Interviewer: How does a nanobody grip a site that mixes greasy side chains with polar backbone groups needing hydrogen bonds? That is the problem on the sporulation protein YabP from Bacillota.

The target sequence is: MEEKHINMNHRLVINDRERVSITGVSDVISFDTDIVMVETEMGTLTIKGAELHVNRLNLEKEELELDGQIESLEYNDGARYGSKGSFMSKLFG

The starting nanobody is: QLQLVESGGGLVQAGGSMRLSCAASRNIGFYVVGWHRQAPGKQRELVAKIIVDDTSYADSVKGRFTISRDNTKNTVYLQMNSLKVEDTAVYYCAAVRVGTGATYWGQGTQVTVSS

Computed backbone of the complex, before any changes:
Amino acid sequence: MEEKHINMNHRLVINDRERVSITGVSDVISFDTDIVMVETEMGTLTIKGAELHVNRLNLEKEELELDGQIESLEYNDGARYGSKGSFMSKLFG
Amino acid sequence: QLQLVESGGGLVQAGGSMRLSCAASRNIGFYVVGWHRQAPGKQRELVAKIIVDDTSYADSVKGRFTISRDNTKNTVYLQMNSLKVEDTAVYYCAAVRVGTGATYWGQGTQVTVSS
């Protein structure tokens, strides 16, 4: 049994600049064709590109997969301090 | 502007099945779509929600209801099995745009479960 299942680590794998697999995704922030933003244990992750499509999402397992033309990936710690909390927990009122 | 139209409601006997549809006026891939219900005299409650292939359910419907979507039709479904009289309610489809939080509601469809 691999230890990463029990560690709940954040991992990011990029294949050919067109397929991204992410673990440790605690919430979603923005989904669009040119930007995908998610919350992780290591901060807010922003992925910019073109023709981005989120193909798989499982928030219980904290997994997300997307494809498209990847241009940049950036982490930002500052937004977490000022954030009101998770998008998914506040849905529908 | 996103428009949502529910259909598929009606009268069904307890123990029966029914499928609700929520047709969206455009692609819903960037939305969290949920089914809510409001029984007479009760507050509206979330029944199920879906984003991409991630789904979740209220405890009262787990194992009996299944939310799904067909992106080619911009439609989200609620398959309701083993219906109970207490499932009687107006069912509403709602969608929230990931990022902006913009929220859209349908007008609702009545589901009546007779004993």
């Amino acid at each position: 049994m691999e230890e990463k299942h029990i560690n709940m680590n954040h991992r990011l794998v990029i294949n050919d600049r067109e397929r991204v697999s992410i673990t440790g995704v605690s919430d979603v922030i923005s989904f669009d064709t040119d930007i995908v933003m998610v919350e992780t244990e290591m901060g807010t992750l922003t992925i910019k590109g073109a023709e981005l499509h989120v193909n798989r999402l499982n928030l219980e397992k904290e997994e997300l997969e997307l494809d498209g033309q990847i241009e940049s990936l950036e982490y930002n710690d500052g937004a977490r301090y000022g954030s009101k909390g998770s998008f998914m927990s506040k849905l529908f009122g | 502007q996103l428009q949502l139209v529910e259909s598929g409601g009606g009268l069904v006997q307890a123990g029966g099945s029914m499928r609700l549809s929520c047709a969206a006026s455009r692609n819903i891939g960037f939305y969290v779509v949920g089914w809510h219900r409001q029984a007479p005299g009760k507050q509206r409650e979330l029944v199920a929600k879906i984003i991409v292939d991630d789904t979740s359910y209220a405890d009262s419907v787990k194992g009996r209801f299944t939310i799904s979507r067909d992106n080619t039709k911009n439609t989200v479904y609620l398959q309701m099995n083993s219906l109970k009289v207490e499932d009687t309610a107006v069912y509403y489809c709602a969608a929230v745009r990931v990022g902006t939080g913009a929220t859209y509601w349908g007008q609702g469809t009545q589901v009546t479960v007779s004993s």

Designer: It meets target strands around F31 and L57, and a hydrophobic patch formed by F87, M88, L91 and F92. Every structure and change in binding here is computed rather than measured. Numbering runs sequentially along each chain, not by an antibody scheme, and each round mutates the incumbent, the best nanobody so far.

Interviewer: The first round pairs F30H in CDR1 with V98W in CDR3. The phenylalanine touches target F31, D32 and T33, and the valine touches target V28, S30, F31 and F87. Does the pair gain affinity?

Designer: No, predicted affinity falls sharply, and no reliable bound arrangement emerges. Tryptophan may be too bulky or histidine too polar, but their effects cannot be separated.

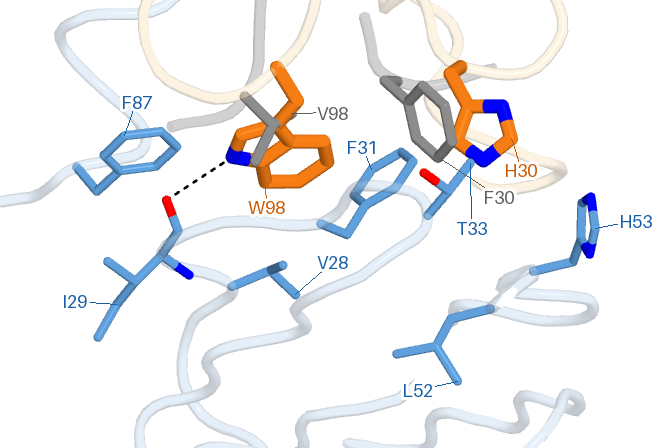
V98W and F30H are shown near target V28, F31, T33 and F87, with old side chains gray, new ones orange and target residues blue. Throughout, dashed lines are the polar contacts of just the one model drawn; only those that persist from model to model count as bonds in the text.

Interviewer: Binder V52, in CDR2, lies against the target strand from V54 to L57. Does V52D improve recognition?

Designer: No, modelled recognition is far worse, with no trustworthy pose. Pressing a carboxylate against that strand probably strips away its water without compensation.

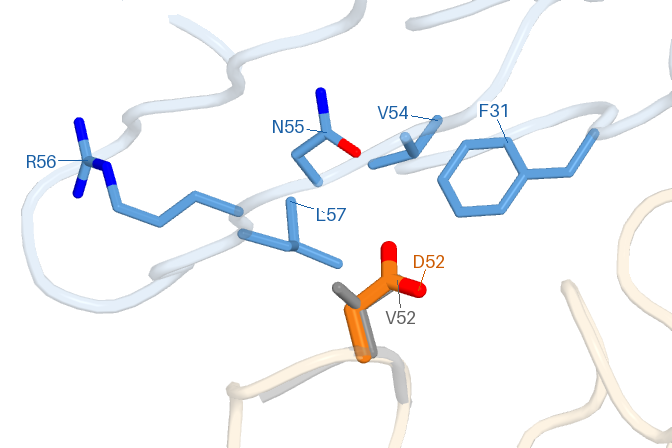
V52D is overlaid on the earlier design's pose beside target V54 to L57.

Interviewer: V52Y changes that same strand contact, while V96A shortens a CDR3 residue touching target F87, L91 and F92. Do they disrupt association?

Designer: Yes, severely, in a prediction that leaves the binder's placement uncertain. Tyrosine could crowd the strand, alanine could leave a hydrophobic gap, or both.

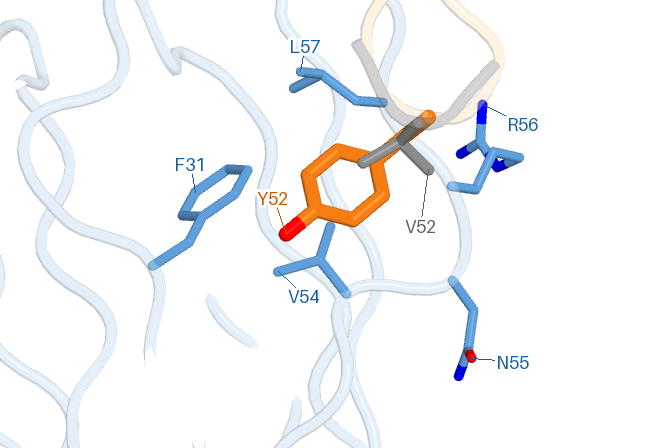
V52Y is superimposed on the earlier pose near target F31, V54 and L57.

Interviewer: F30R replaces the ring beside target F31, D32 and T33. G99Y replaces a CDR3 glycine whose backbone hydrogen-bonds to that of target I29. Does this hurt or help?

Designer: It hurts predicted binding greatly, leaving no dependable complex. Arginine may substitute poorly for the ring, or the close backbone approach may need glycine.

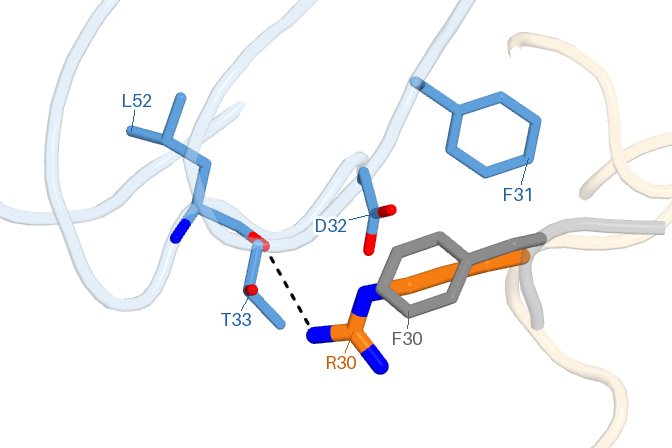
F30R is shown with target F31, D32, T33 and L52.

Interviewer: F30Y adds a hydroxyl to that ring, and I51L reshapes a CDR2 residue touching target F31 and L57. Are these gain-of-affinity mutations?

Designer: Yes, together they improve predicted affinity and give a new incumbent. Binder Y30 keeps the ring's contacts and hydrogen-bonds to the backbone of target L52. Binder L51 reaches target V28 and M88 as well as F31 and L57, and binder K49 now rests against M88 too. Leucine's branching may fit this hydrophobic surface better, though neither mutation can take the credit alone.

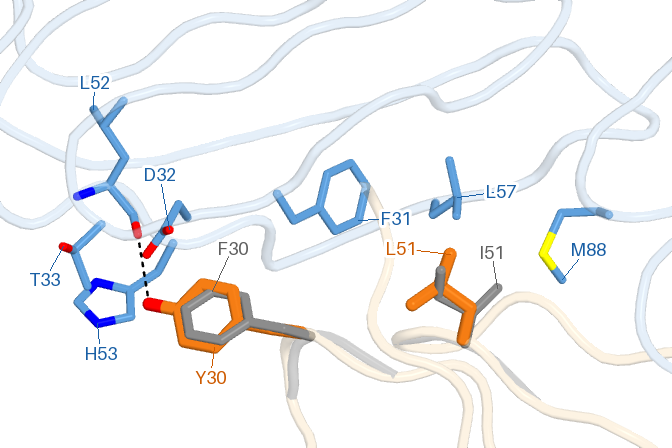
F30Y and I51L appear among target F31, T33, L52, L57 and M88.

Interviewer: Binder A94, in CDR3, contacts target F92. Does A94Y confer better recognition?

Designer: No, computed recognition worsens greatly, and the binder finds no convincing position. The space beside target F92 probably fits a methyl group but not a whole ring.

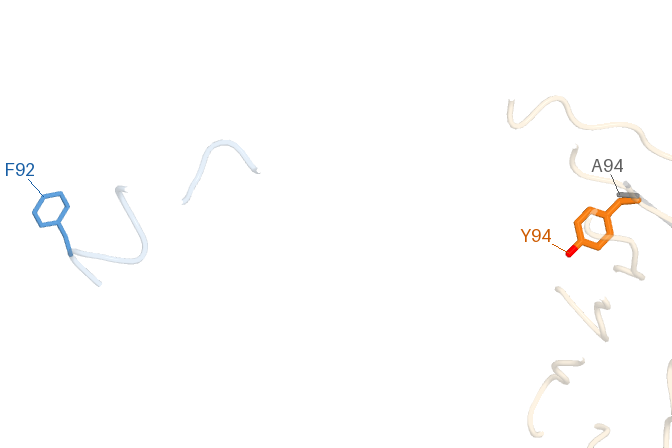
A94Y is shown beside target F92.

Interviewer: Binder D53, in CDR2, leans on target R56 and hydrogen-bonds to the backbone of target L57. Does D53T disrupt association?

Designer: No, it promotes association in the model and is carried forward. Threonine keeps the hydrogen bond and loses the arginine contact, while binder R97 regains a bond to the backbone of target F31. The negative charge seems dispensable, although the local contacts don't explain the gain.

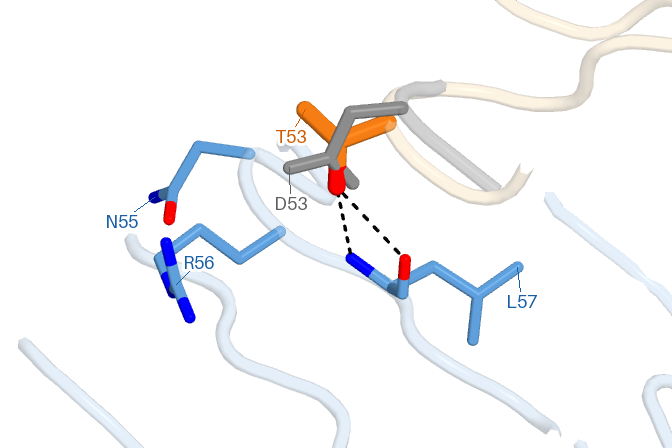
D53T is shown with target N55, R56 and L57.

Interviewer: Binder Y30 now touches target F31 and D32 and bonds to the L52 backbone, while binder T53 bonds to target L57. Do Y30V and T53L help or hurt?

Designer: They hurt badly in the prediction, with no credible docking. Valine may cover too little surface, or leucine may be awkward where small polar residues have served.

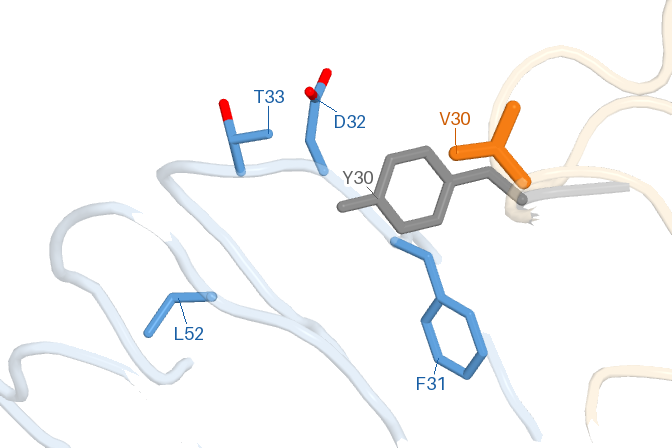
Y30V is laid onto the earlier pose near target F31, D32, T33 and L52.

Interviewer: Y30F removes the hydroxyl from the residue bonding to target L52. V98T adds one where valine meets target V28, S30, F31 and F87. Is there an affinity gain?

Designer: Yes, expected affinity improves, and both mutations enter the incumbent. Binder F30 touches target F31, D32 and T33. Binder T98 stays against target V28 and S30, gives up F87 and hydrogen-bonds to the F31 backbone. Binder V52 also picks up target F31. Threonine plausibly keeps valine's shape while satisfying a backbone polar group, but this pairing doesn't isolate it.

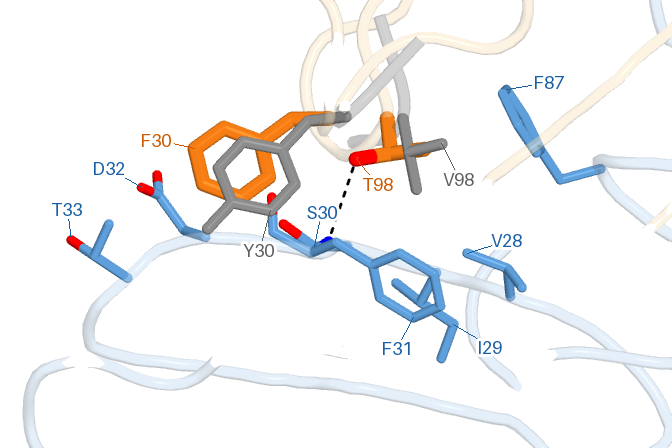
V98T and Y30F appear with target V28, S30, F31, T33 and F87.

Interviewer: Binder V32, in CDR1, sits against target F87, M88 and L91. Is recognition better with V32A?

Designer: No, predicted recognition worsens. Alanine reaches only target L91. Binder T98 gains packing against target F31 but loses V28, binder F30 loses target T33, and binder R97 loses its salt bridge to target D32. Trimming this hydrophobic support seems to shift the neighbouring loops.

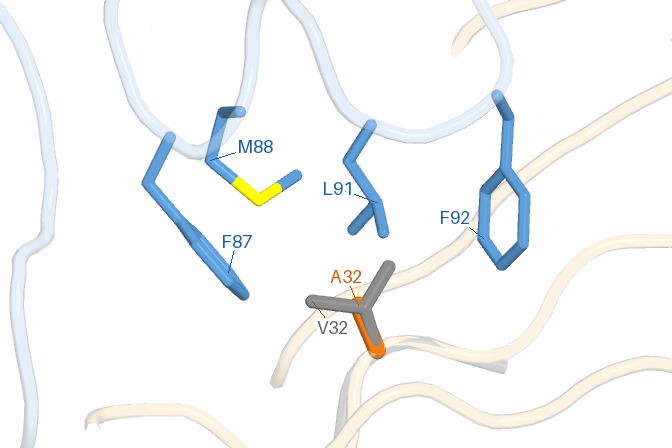
V32A is shown against target F87, M88, L91 and F92.

Interviewer: Binder V52 now touches target F31 as well as V54 through L57. Does V52F disturb association?

Designer: Yes, modelled association is heavily disrupted, and no pose is secure. Phenylalanine is hydrophobic too, so size or shape is the likely problem.

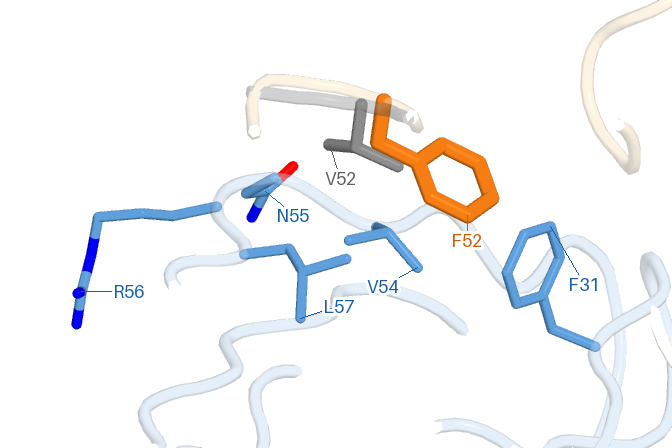
V52F appears beside target F31 and V54 to L57.

Interviewer: L51Y alters the contact with target V28, F31, L57 and M88. R97I replaces the CDR3 arginine that bonds to the target's F31 backbone and pairs with D32. Do they hurt or help?

Designer: They hurt computed binding severely, leaving no reliable contacts to inspect. Isoleucine cannot form the salt bridge, and tyrosine may overfill leucine's space. Either could be responsible.

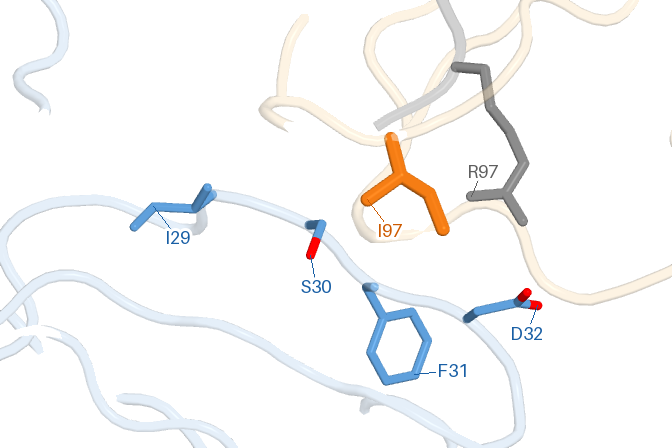
R97I is shown with target I29, S30, F31 and D32.

Interviewer: F30N replaces the ring on target F31 to T33, and V52T changes the valine on target F31 and V54 to L57. Do they raise affinity?

Designer: No, predicted affinity drops steeply, without a well-defined complex. Threonine is close to valine in size, so its polarity may be unwelcome, but losing the ring could equally explain the result.

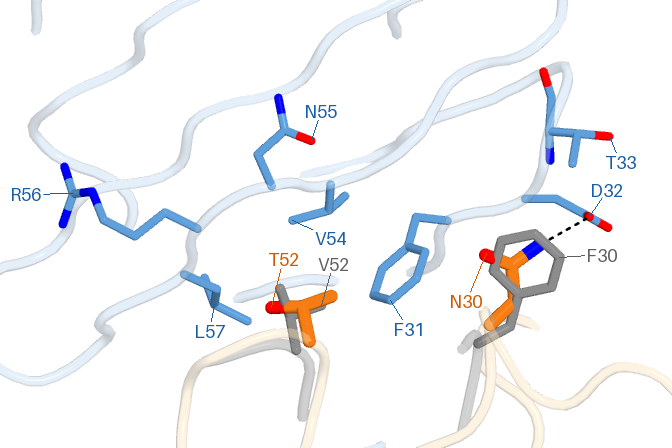
V52T and F30N appear near target F31, T33, V54 and L57.

Interviewer: V32M lengthens the residue on target F87, M88 and L91, while V52W enlarges the one on target F31 and the V54 strand. Does recognition improve?

Designer: No, it is far poorer in the model, and the placement is unresolved. Tryptophan probably crowds the strand, as the other aromatics may, so this says little about methionine alone.

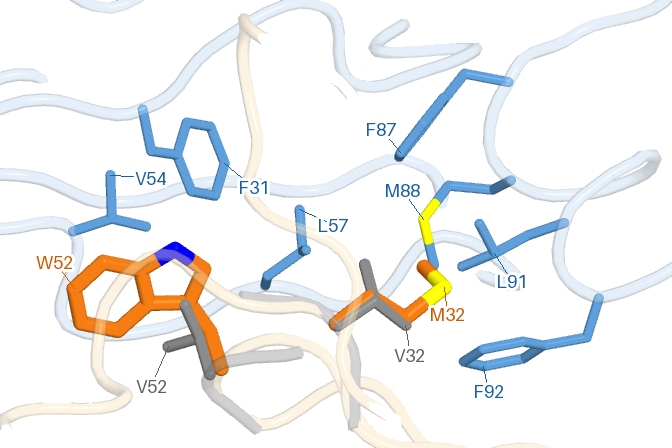
V32M and V52W are overlaid on the earlier pose with target F31, L57, F87, M88 and L91.

Interviewer: Binder G34, in CDR1, only grazes target F92. Binder D54, in CDR2, lies along target L57 to L59 and bonds to the backbones of L57 and L59. Do G34L and D54I disrupt association?

Designer: Yes, predicted association suffers greatly, with no settled arrangement. Leucine may lack room, and isoleucine's side chain cannot hydrogen-bond as aspartate's can.

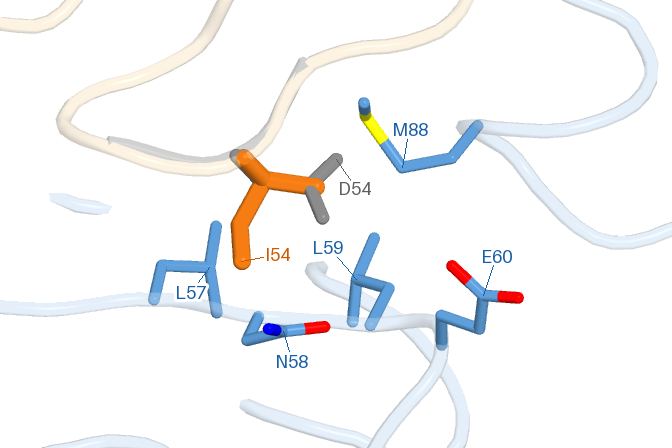
D54I is placed on the earlier pose beside target L57, N58, L59 and E60.

Interviewer: Binder L51 meets target V28, F31, L57 and M88, and binder A94 meets target F92. Do L51D and A94D help or hurt?

Designer: They hurt expected binding a great deal, and no believable pose remains. Both put charge against hydrophobic side chains, where burying it is probably costly.

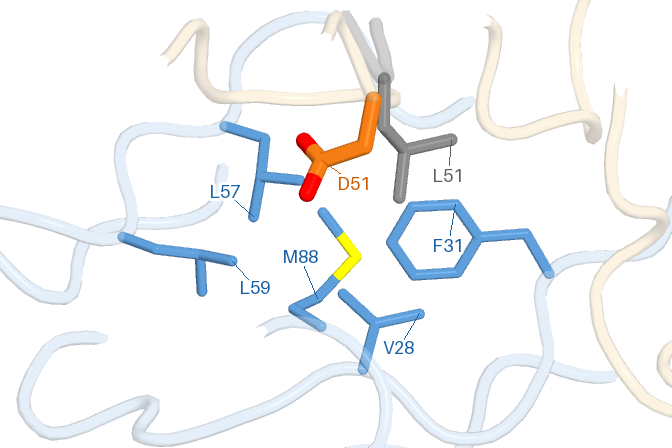
L51D is superimposed on the earlier pose among target V28, F31, L57 and M88.

Interviewer: F30Y modifies the ring on target F31, D32 and T33, and G34N replaces the glycine skimming target F92. Does this pair gain affinity?

Designer: No, computed affinity is much lower. Tyrosine keeps the ring's contacts, asparagine makes no consistent target contact, and binder L51 loses target M88. Since tyrosine appears in earlier incumbents, suspicion falls on asparagine, which may disturb nearby packing.

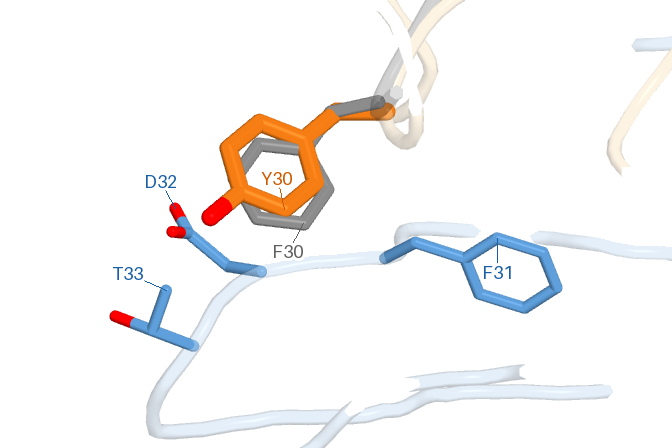
F30Y is shown beside target F31, D32 and T33.

Interviewer: Which design comes out best overall?

Designer: The incumbent from round nine, carrying I51L, D53T and V98T, with position 30 back to phenylalanine. Its predicted binding is far better than the starting nanobody's, and its interface is modelled with confidence.

Its sequence is: QLQLVESGGGLVQAGGSMRLSCAASRNIGFYVVGWHRQAPGKQRELVAKILVTDTSYADSVKGRFTISRDNTKNTVYLQMNSLKVEDTAVYYCAAVRTGTGATYWGQGTQVTVSS

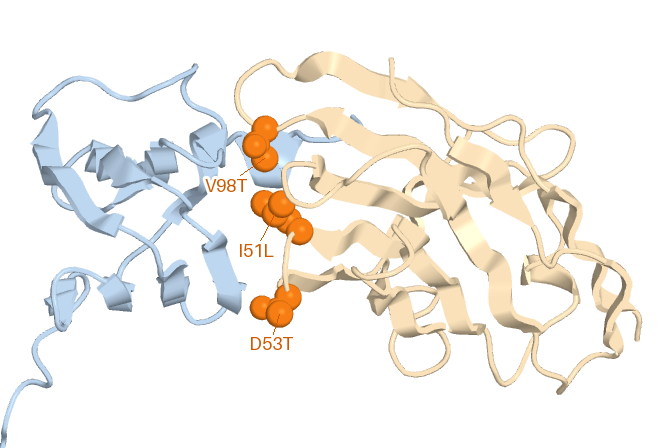
The whole final complex shows the target in pale blue and the binder in pale orange, with the I51L, D53T and V98T side chains as orange spheres.

Interviewer: What does this target want from a binder?

Designer: The predictions favor closely fitted hydrophobic side chains bordered by hydrogen bonds to the target's backbone. On the binder, that means leucine at 51 and valine at 52 against target F31 and L57, with phenylalanine or tyrosine at 30. Binder V32, A94 and V96 cover the target's patch from F87 to F92, helped by framework H36 and L46 and by K49 in CDR2.

For the polar contacts, they favor threonine at binder positions 53 and 98, with D54 and G99 keeping their backbone bonds and R97 pairing with target D32. Several of these preferences rest only on paired mutations, and binder H36, L46 and K49 are never varied.

They argue against aromatics or aspartate at binder position 52, a large ring at 94 and shrinking 32 to alanine. Less directly, they also disfavor charge at 51 or 94 and replacing the glycine at 34.